Designing a nanobody against a restriction endonuclease S subunit

Exposed hydrophobic side chains lying among charged ones pose a chemical problem: a binder must cover the greasy surface without stripping water from charges it cannot pair. Such is this site on subunit S of a bacterial restriction endonuclease. All structures and binding effects here are computed, and none is measured experimentally.

The target sequence, possibly a single domain, is: MVVPEGWEVVRLGDKAEIYRGGSPRPINLFLTTKSDGINWIKIGDVSPKSKFITSTQERIIPEGALYSRFVYQGDFILSNSMSFGRAYILKIDGCIHDGWLTIQKYNECFDTDFLYYTLHSKNILLQY

The starting nanobody is: EVQLVESGGGLVQAGGSLRLSCVASGIIFEDDLMAWYRQPPGNERDWVATIIREYKFYADSVKGRFTVSRDNAKNTLYLQMNSLEPEDTATYYCWDKDNKIWGQGTLVTVSS

The predicted pose of the binder on its target:
Amino acid sequence: MVVPEGWEVVRLGDKAEIYRGGSPRPINLFLTTKSDGINWIKIGDVSPKSKFITSTQERIIPEGALYSRFVYQGDFILSNSMSFGRAYILKIDGCIHDGWLTIQKYNECFDTDFLYYTLHSKNILLQY
Amino acid sequence: EVQLVESGGGLVQAGGSLRLSCVASGIIFEDDLMAWYRQPPGNERDWVATIIREYKFYADSVKGRFTVSRDNAKNTLYLQMNSLEPEDTATYYCWDKDNKIWGQGTLVTVSS
């Protein structure tokens, strides 16, 4: 592995829990408008000007959590297809589709704001 | 070795109550997604309830009658079953999604 000059390699798997999202299939059968639905967190739910995700357009029925990854307020999510794209901090609980990665249980090793700026630093190559 | 062991099943009259326990050994499941399933005689295993940290979810057929909870100090998952109906007759299983393990089941029989 060749690391560009001025970059550092950080192993997150030793200091936090990292998981991929998952999608109930077919998703249309799991979507719901009921009040007991679980937030279904999609790329379209991000605010371009905020580091936070605060709401979702869609929800899924509770059984869908069995086929997905449940995430919590304070967790990080970032696009699975992004090479150091934007990370977001959750202000809601919910489930994430398989286009996301999540970083959980990091507070033993990282302050939240420190991790946020580290994930967005141009000089840090993250290993998952 | 990680194991889940259910207990608390038995014969109960309709309208009665039972409390099922699922004790985990070999792990601490504090943050794991834990679920209860049931398999009625001659039928497929059906989802009953899920607990994820403080969040609890229920199948429509048991909402208002069943309560899932856990005691992390005892490493134990519970299912409180009230207002039992004959249709609740089944073998009840606990499941740890994160470790991908099932318990062996405890039989609940509800007589009319």

Numbering is sequential along each chain and follows no antibody scheme. The binder's CDR2 loop lies against target Phe70 and Tyr72, CDR3 meets Leu66 and Arg69, and CDR1 reaches Lys105. Each variant is made from, and compared with, the best design so far, called the parent sequence.

The first variant combines R53Y and F57S. Binder Arg53 rests on target Tyr72, and Phe57 on Ile38, Pro62 and Phe70. Predicted affinity increases, and both substitutions enter the parent sequence. Tyr53 spans target Phe70, Tyr72 and Asp93, while Ser57 touches Pro62 and Glu63. The new ring may compensate for the lost one, although neither substitution is tested alone.

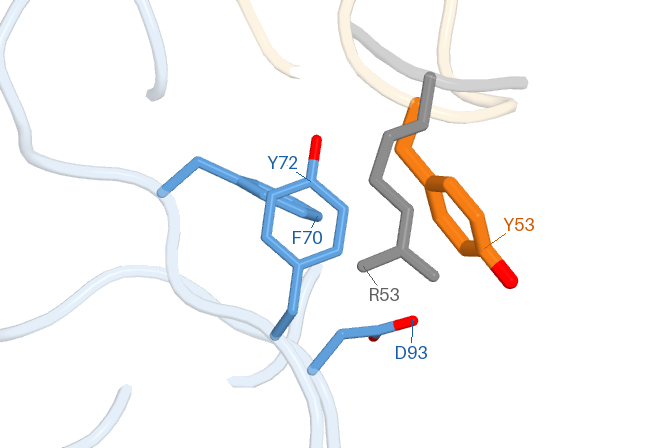
R53Y, with the old side chain gray, the new one orange, and target Phe70, Tyr72 and Asp93 blue. The close-ups each come from a single predicted structure, whose polar contacts are dashed; the text follows the consensus of the predictions, so the two can differ.

Next come D31W, K97I and D98Y. Binder Asp31 contacts target Tyr72, Lys97 lies on Leu66 and hydrogen-bonds to the Ser68 backbone, and Asp98 forms a salt bridge with Arg69. Predicted affinity decreases sharply. No reliable pose emerges, plausibly because hydrophobic side chains cannot replace the polar links.

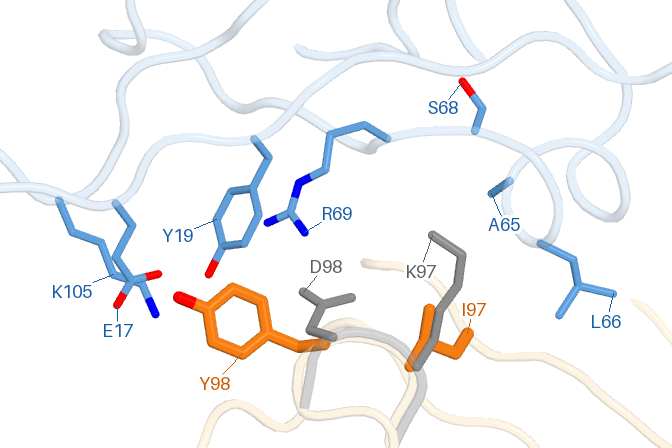
K97I and D98Y near target Leu66, Ser68 and Arg69.

L33S and D98W change binder Leu33, which touches target Ala65 and Leu66, and the aspartate paired with target Arg69. The pair is predicted to be highly damaging. The binder's placement is uncertain, but losing hydrophobic contact and a salt bridge together is a likely cause.

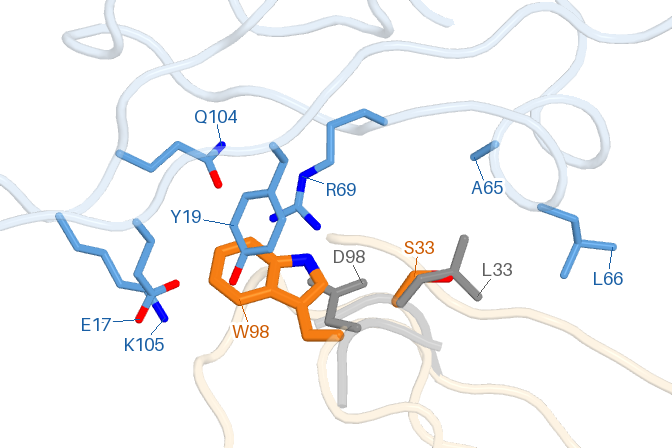
L33S and D98W near target Ala65, Leu66 and Arg69.

Another variant carries L33M, Y55R and S57W. Binder Leu33 meets target Ala65 and Leu66, and Ser57 meets Pro62 and Glu63. Binder Tyr55 covers target Ile38, Pro62 and Phe70 and hydrogen-bonds to Asp93. The set is predicted to be tolerated, with about the same affinity, so the parent sequence stays. In a shifted pose, Met33 adds target Phe70, Arg55 pairs with Asp93, and Trp57 covers Ile38, Pro62 and Phe70. The tryptophan may take over the tyrosine's packing role.

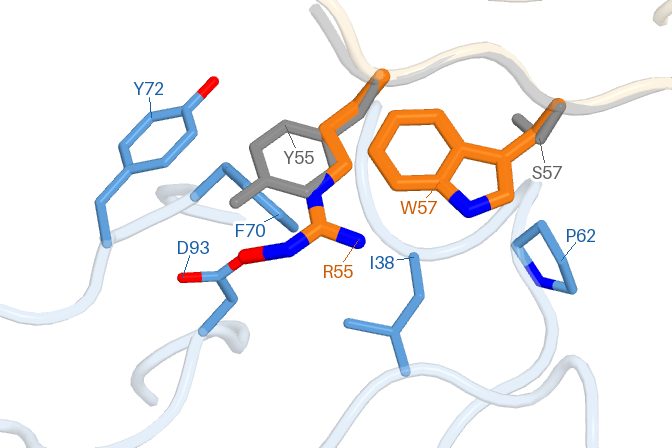
Y55R and S57W with target Ile38, Pro62, Phe70 and Asp93.

Y53N, S57R and D98G replace the binder's ring on target Phe70, Tyr72 and Asp93, its serine beside Pro62 and Glu63, and its partner for Arg69. This variant is predicted to bind far more weakly. With no dependable pose, lost ring packing and lost charge pairing are only candidate explanations.

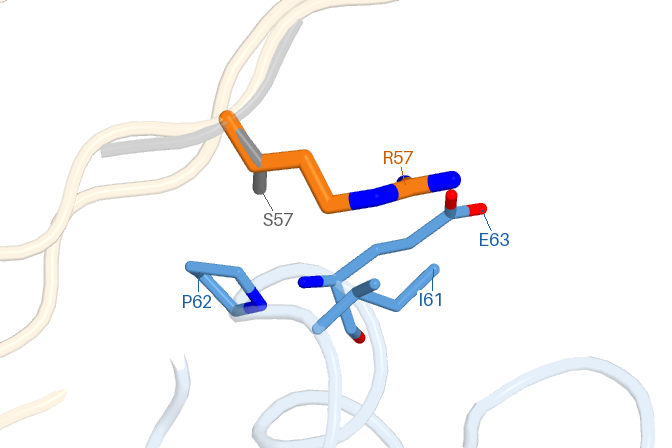
S57R beside target Ile61, Pro62 and Glu63.

In D31V with Y55L, the binder residues replaced are the aspartate against target Tyr72 and the tyrosine bridging Ile38, Pro62, Phe70 and Asp93. A large decrease in predicted affinity follows, and the complex cannot be modelled with confidence. Leucine offers neither a broad ring nor a polar group for target Asp93, which may contribute.

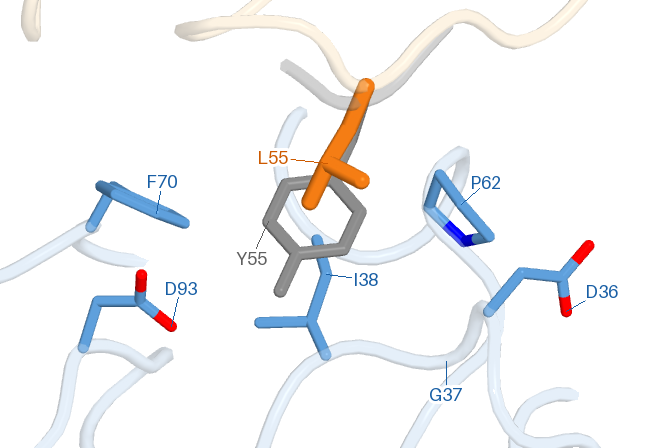
Y55L among target Ile38, Pro62, Phe70 and Asp93.

L33I and Y53R alter the binder's leucine on target Ala65 and Leu66 and its tyrosine on Phe70, Tyr72 and Asp93. Predicted affinity decreases. Ile33 keeps the same neighbours and Arg53 gains a salt bridge to target Asp93, but binder Tyr55 loses its hydrogen bond to that residue and binder Trp47 leaves target Leu66. In this setting, the surrounding losses may outweigh the new charge pair.

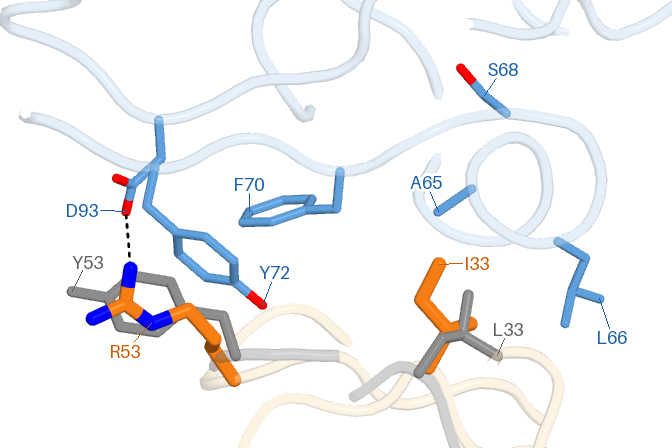
L33I and Y53R with target Ala65, Leu66, Phe70, Tyr72 and Asp93.

T50F, I52T and Y53R all fall in CDR2. Binder Thr50 touches target Leu66, Ile52 touches Phe70, and Tyr53 covers Phe70, Tyr72 and Asp93. The combination is predicted to be advantageous and becomes the parent sequence. Phe50 spreads over target Pro62, Ala65 and Leu66, while Thr52 keeps Phe70 and hydrogen-bonds to Tyr72. Arg53 touches only target Tyr72, and binder Asp31 pairs with target Lys105. Fuller coverage of the helical patch and the added polar links probably help, though their shares cannot be separated.

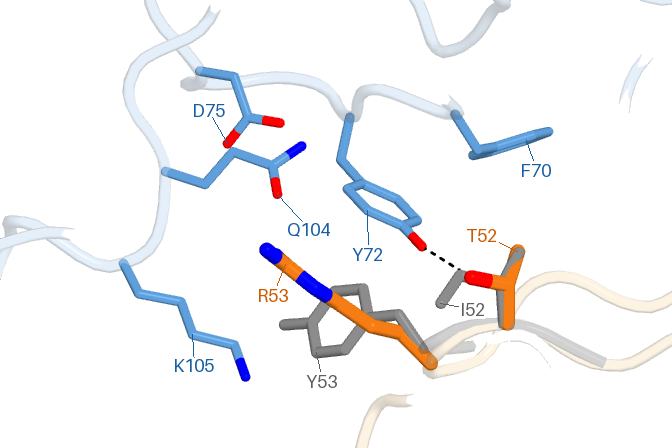
I52T and Y53R near target Phe70, Tyr72 and Lys105.

F50T and Y55N exchange two binder rings, one on target Pro62, Ala65 and Leu66 and the other on Ile38 and Phe70, for small polar groups. Much weaker binding is predicted. No trustworthy pose is found, perhaps because too little hydrophobic surface remains to seat CDR2.

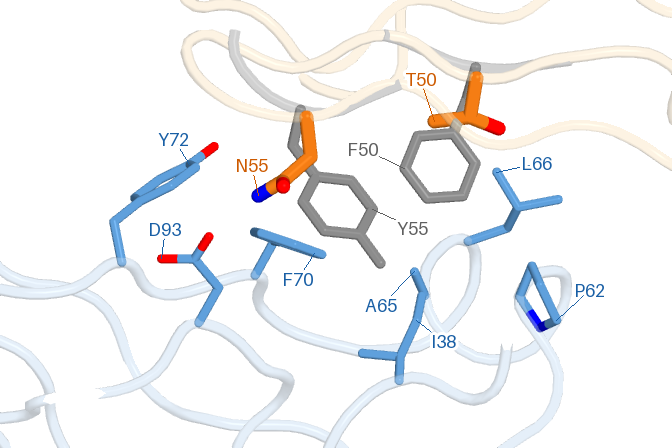
F50T and Y55N facing target Ile38, Pro62, Leu66 and Phe70.

D31W and R53Y replace the binder's partners for target Lys105 and Tyr72, respectively. The variant is predicted to bind more weakly. Each new ring touches the same residue as its predecessor, but Trp31 cannot form the salt bridge that aspartate makes, a likely source of the loss.

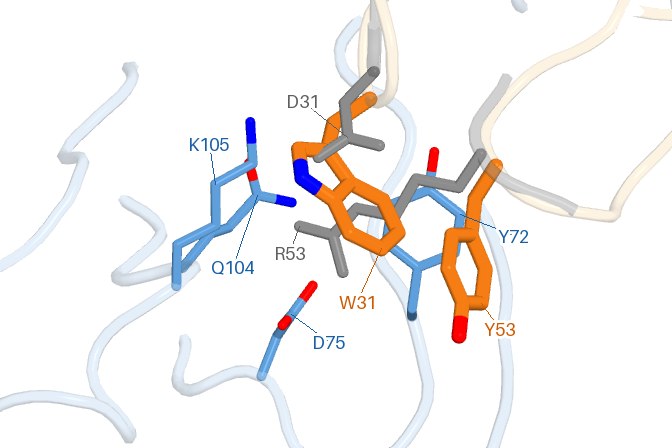
D31W and R53Y beside target Tyr72 and Lys105.

T52R and S57P act on binder Thr52, which contacts target Phe70 and hydrogen-bonds to Tyr72, and Ser57, which now only grazes Pro62. Predicted affinity decreases steeply, and the binding geometry is unresolved. Arginine may be too long for the threonine's place, and proline may distort the backbone.

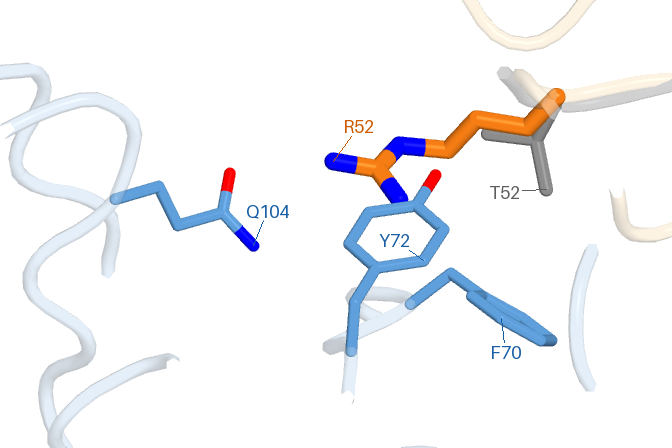
T52R near target Phe70, Tyr72 and Gln104.

F50V and K97Y alter two binder residues that share target Leu66, with Phe50 also covering Pro62 and Ala65 and Lys97 bonding to the Ser68 backbone. They are predicted to be severely damaging, leaving no convincing pose. Removing a positive charge near target Arg69 apparently fails to repay the reduced coverage and the loss of lysine's hydrogen bond.

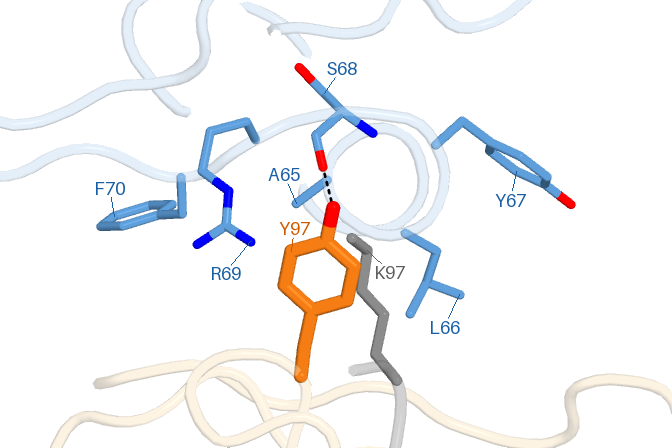
K97Y with target Leu66, Ser68 and Arg69.

With R53N and K97I, the binder exchanges its arginine on target Tyr72 and its lysine on Leu66 and Ser68. Binding is predicted to be far weaker. The new contacts are uncertain, but an isoleucine side chain cannot donate a hydrogen bond, which could be part of the reason.

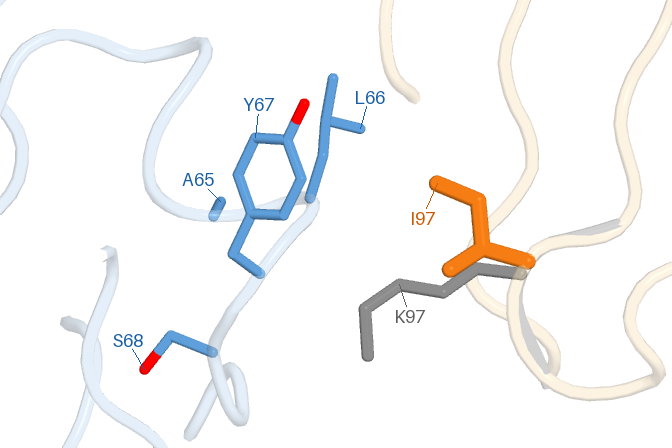
K97I near target Ala65, Leu66, Tyr67 and Ser68.

F50T, T52I and Y55R change the binder's ring on the target helix, its hydrogen-bond partner for Tyr72, and its ring on Ile38 and Phe70. Predicted affinity decreases greatly. Thr50 scarcely reaches target Pro62 and Leu66, Ile52 touches only Phe70, and Arg55 meets Ile38, Pro62 and the Gly37 backbone. The salt bridge to target Lys105 also disappears. Unlike the earlier Arg55 variant, this one has no ring at binder position 57 to compensate, which may matter.

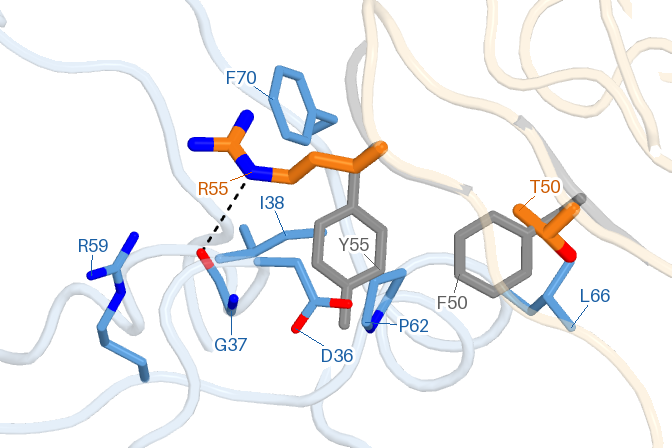
F50T and Y55R with target Gly37, Ile38, Pro62 and Leu66.

Y55W and S57F replace binder Tyr55, on target Ile38 and Phe70, and Ser57, at the edge of Pro62. This variant is predicted to bind more tightly, and both substitutions are carried forward. Trp55 lies on target Phe70 and Tyr72 and hydrogen-bonds to Asp93, while Phe57 covers Ile38, Pro62 and Phe70. The two side chains seem to divide the hydrophobic surface between them, with the indole NH suiting its acidic rim.

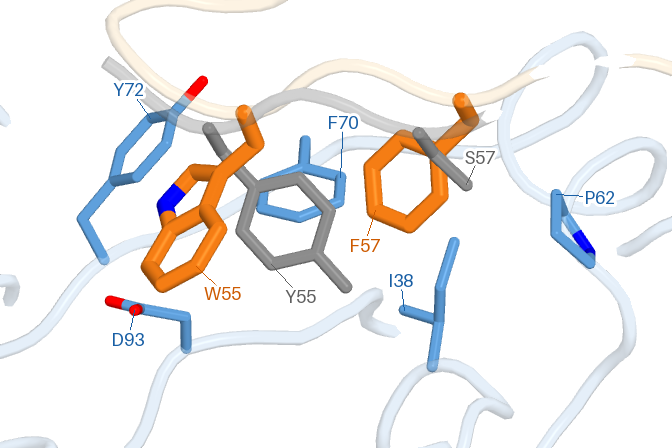
Y55W and S57F with target Ile38, Pro62, Phe70, Tyr72 and Asp93.

T52I and F57Y alter the binder's threonine at target Phe70 and Tyr72 and its phenylalanine on Ile38, Pro62 and Phe70. Predicted affinity decreases. Both new residues keep those neighbours, but Ile52 makes no hydrogen bond to target Tyr72. That loss could be responsible, as could the cost of placing the hydroxyl of binder Tyr57 near nonpolar surface.

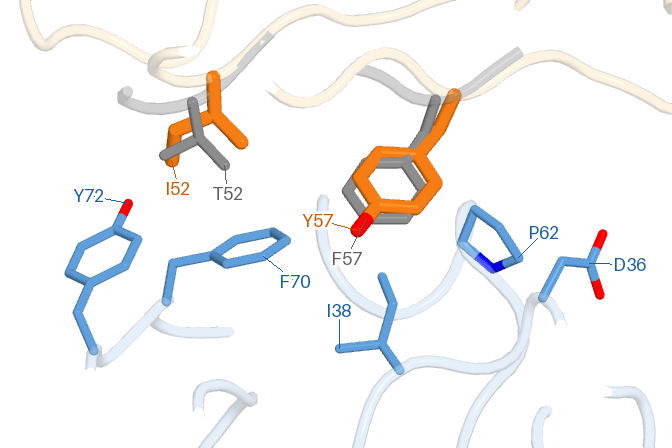
T52I and F57Y near target Ile38, Pro62, Phe70 and Tyr72.

T52F, R53M and K97S involve two binder residues contacting target Tyr72 and the lysine on target Leu66 and Ser68. Together they are predicted to be very damaging, and no pose is well supported. Crowding at binder position 52 and a shortened reach at 97 are both possible causes.

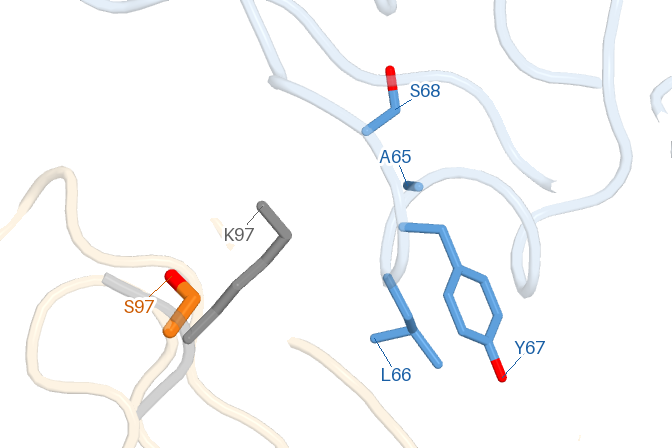
K97S beside target Ala65, Leu66, Tyr67 and Ser68.

T52V and W55T replace binder residues that both touch target Phe70 and hydrogen-bond to Tyr72 and Asp93, respectively. Weaker binding is predicted. Val52, shaped like threonine but lacking its hydroxyl, rests on target Phe70 and Tyr72 without the bond, and Thr55 makes no lasting contact. Lost hydrogen bonds and lost ring surface probably both count.

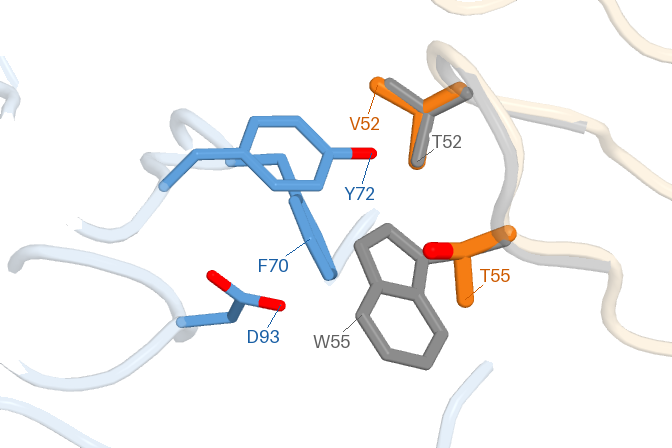
T52V and W55T with target Phe70, Tyr72 and Asp93.

The best design overall is the variant that introduces Y55W and S57F: EVQLVESGGGLVQAGGSLRLSCVASGIIFEDDLMAWYRQPPGNERDWVAFITREWKFYADSVKGRFTVSRDNAKNTLYLQMNSLEPEDTATYYCWDKDNKIWGQGTLVTVSS

It differs from the start by T50F, I52T and Y55W, since positions 53 and 57 return to their original residues. Its interface is modelled with confidence, and it is predicted to bind far more tightly than the starting nanobody.

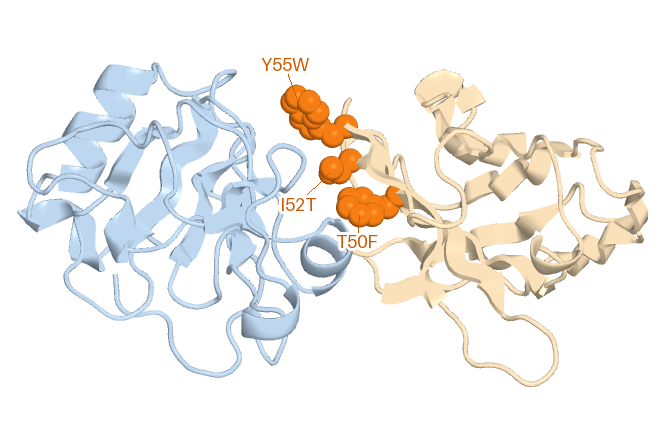
The final complex, with the target pale blue, the binder pale orange, and the T50F, I52T and Y55W side chains as orange spheres.

For this target, the predictions favor an aromatic centre edged with well-placed polar groups. Binder Phe50 and framework Trp47 cover the target helix around Pro62 and Leu66, and binder Phe57 covers target Ile38, Pro62 and Phe70. Binder position 55 suits a broad ring that can hydrogen-bond to target Asp93, and position 52 a small hydroxyl-bearing residue for target Tyr72. Binder position 53 accepts arginine or tyrosine, depending on its neighbours. At the rim, the predictions favor keeping binder Asp31 for target Lys105, binder Lys97 for the target Ser68 backbone, and binder Asp98 for target Arg69.

They disfavor trading those charged residues for hydrophobic ones, putting bulk at binder position 52, or shrinking the rings at 50 and 55. Because every variant changes several residues at once, these preferences are inferred from combinations, with the highest predicted affinity where aromatic coverage and polar pairing occur together.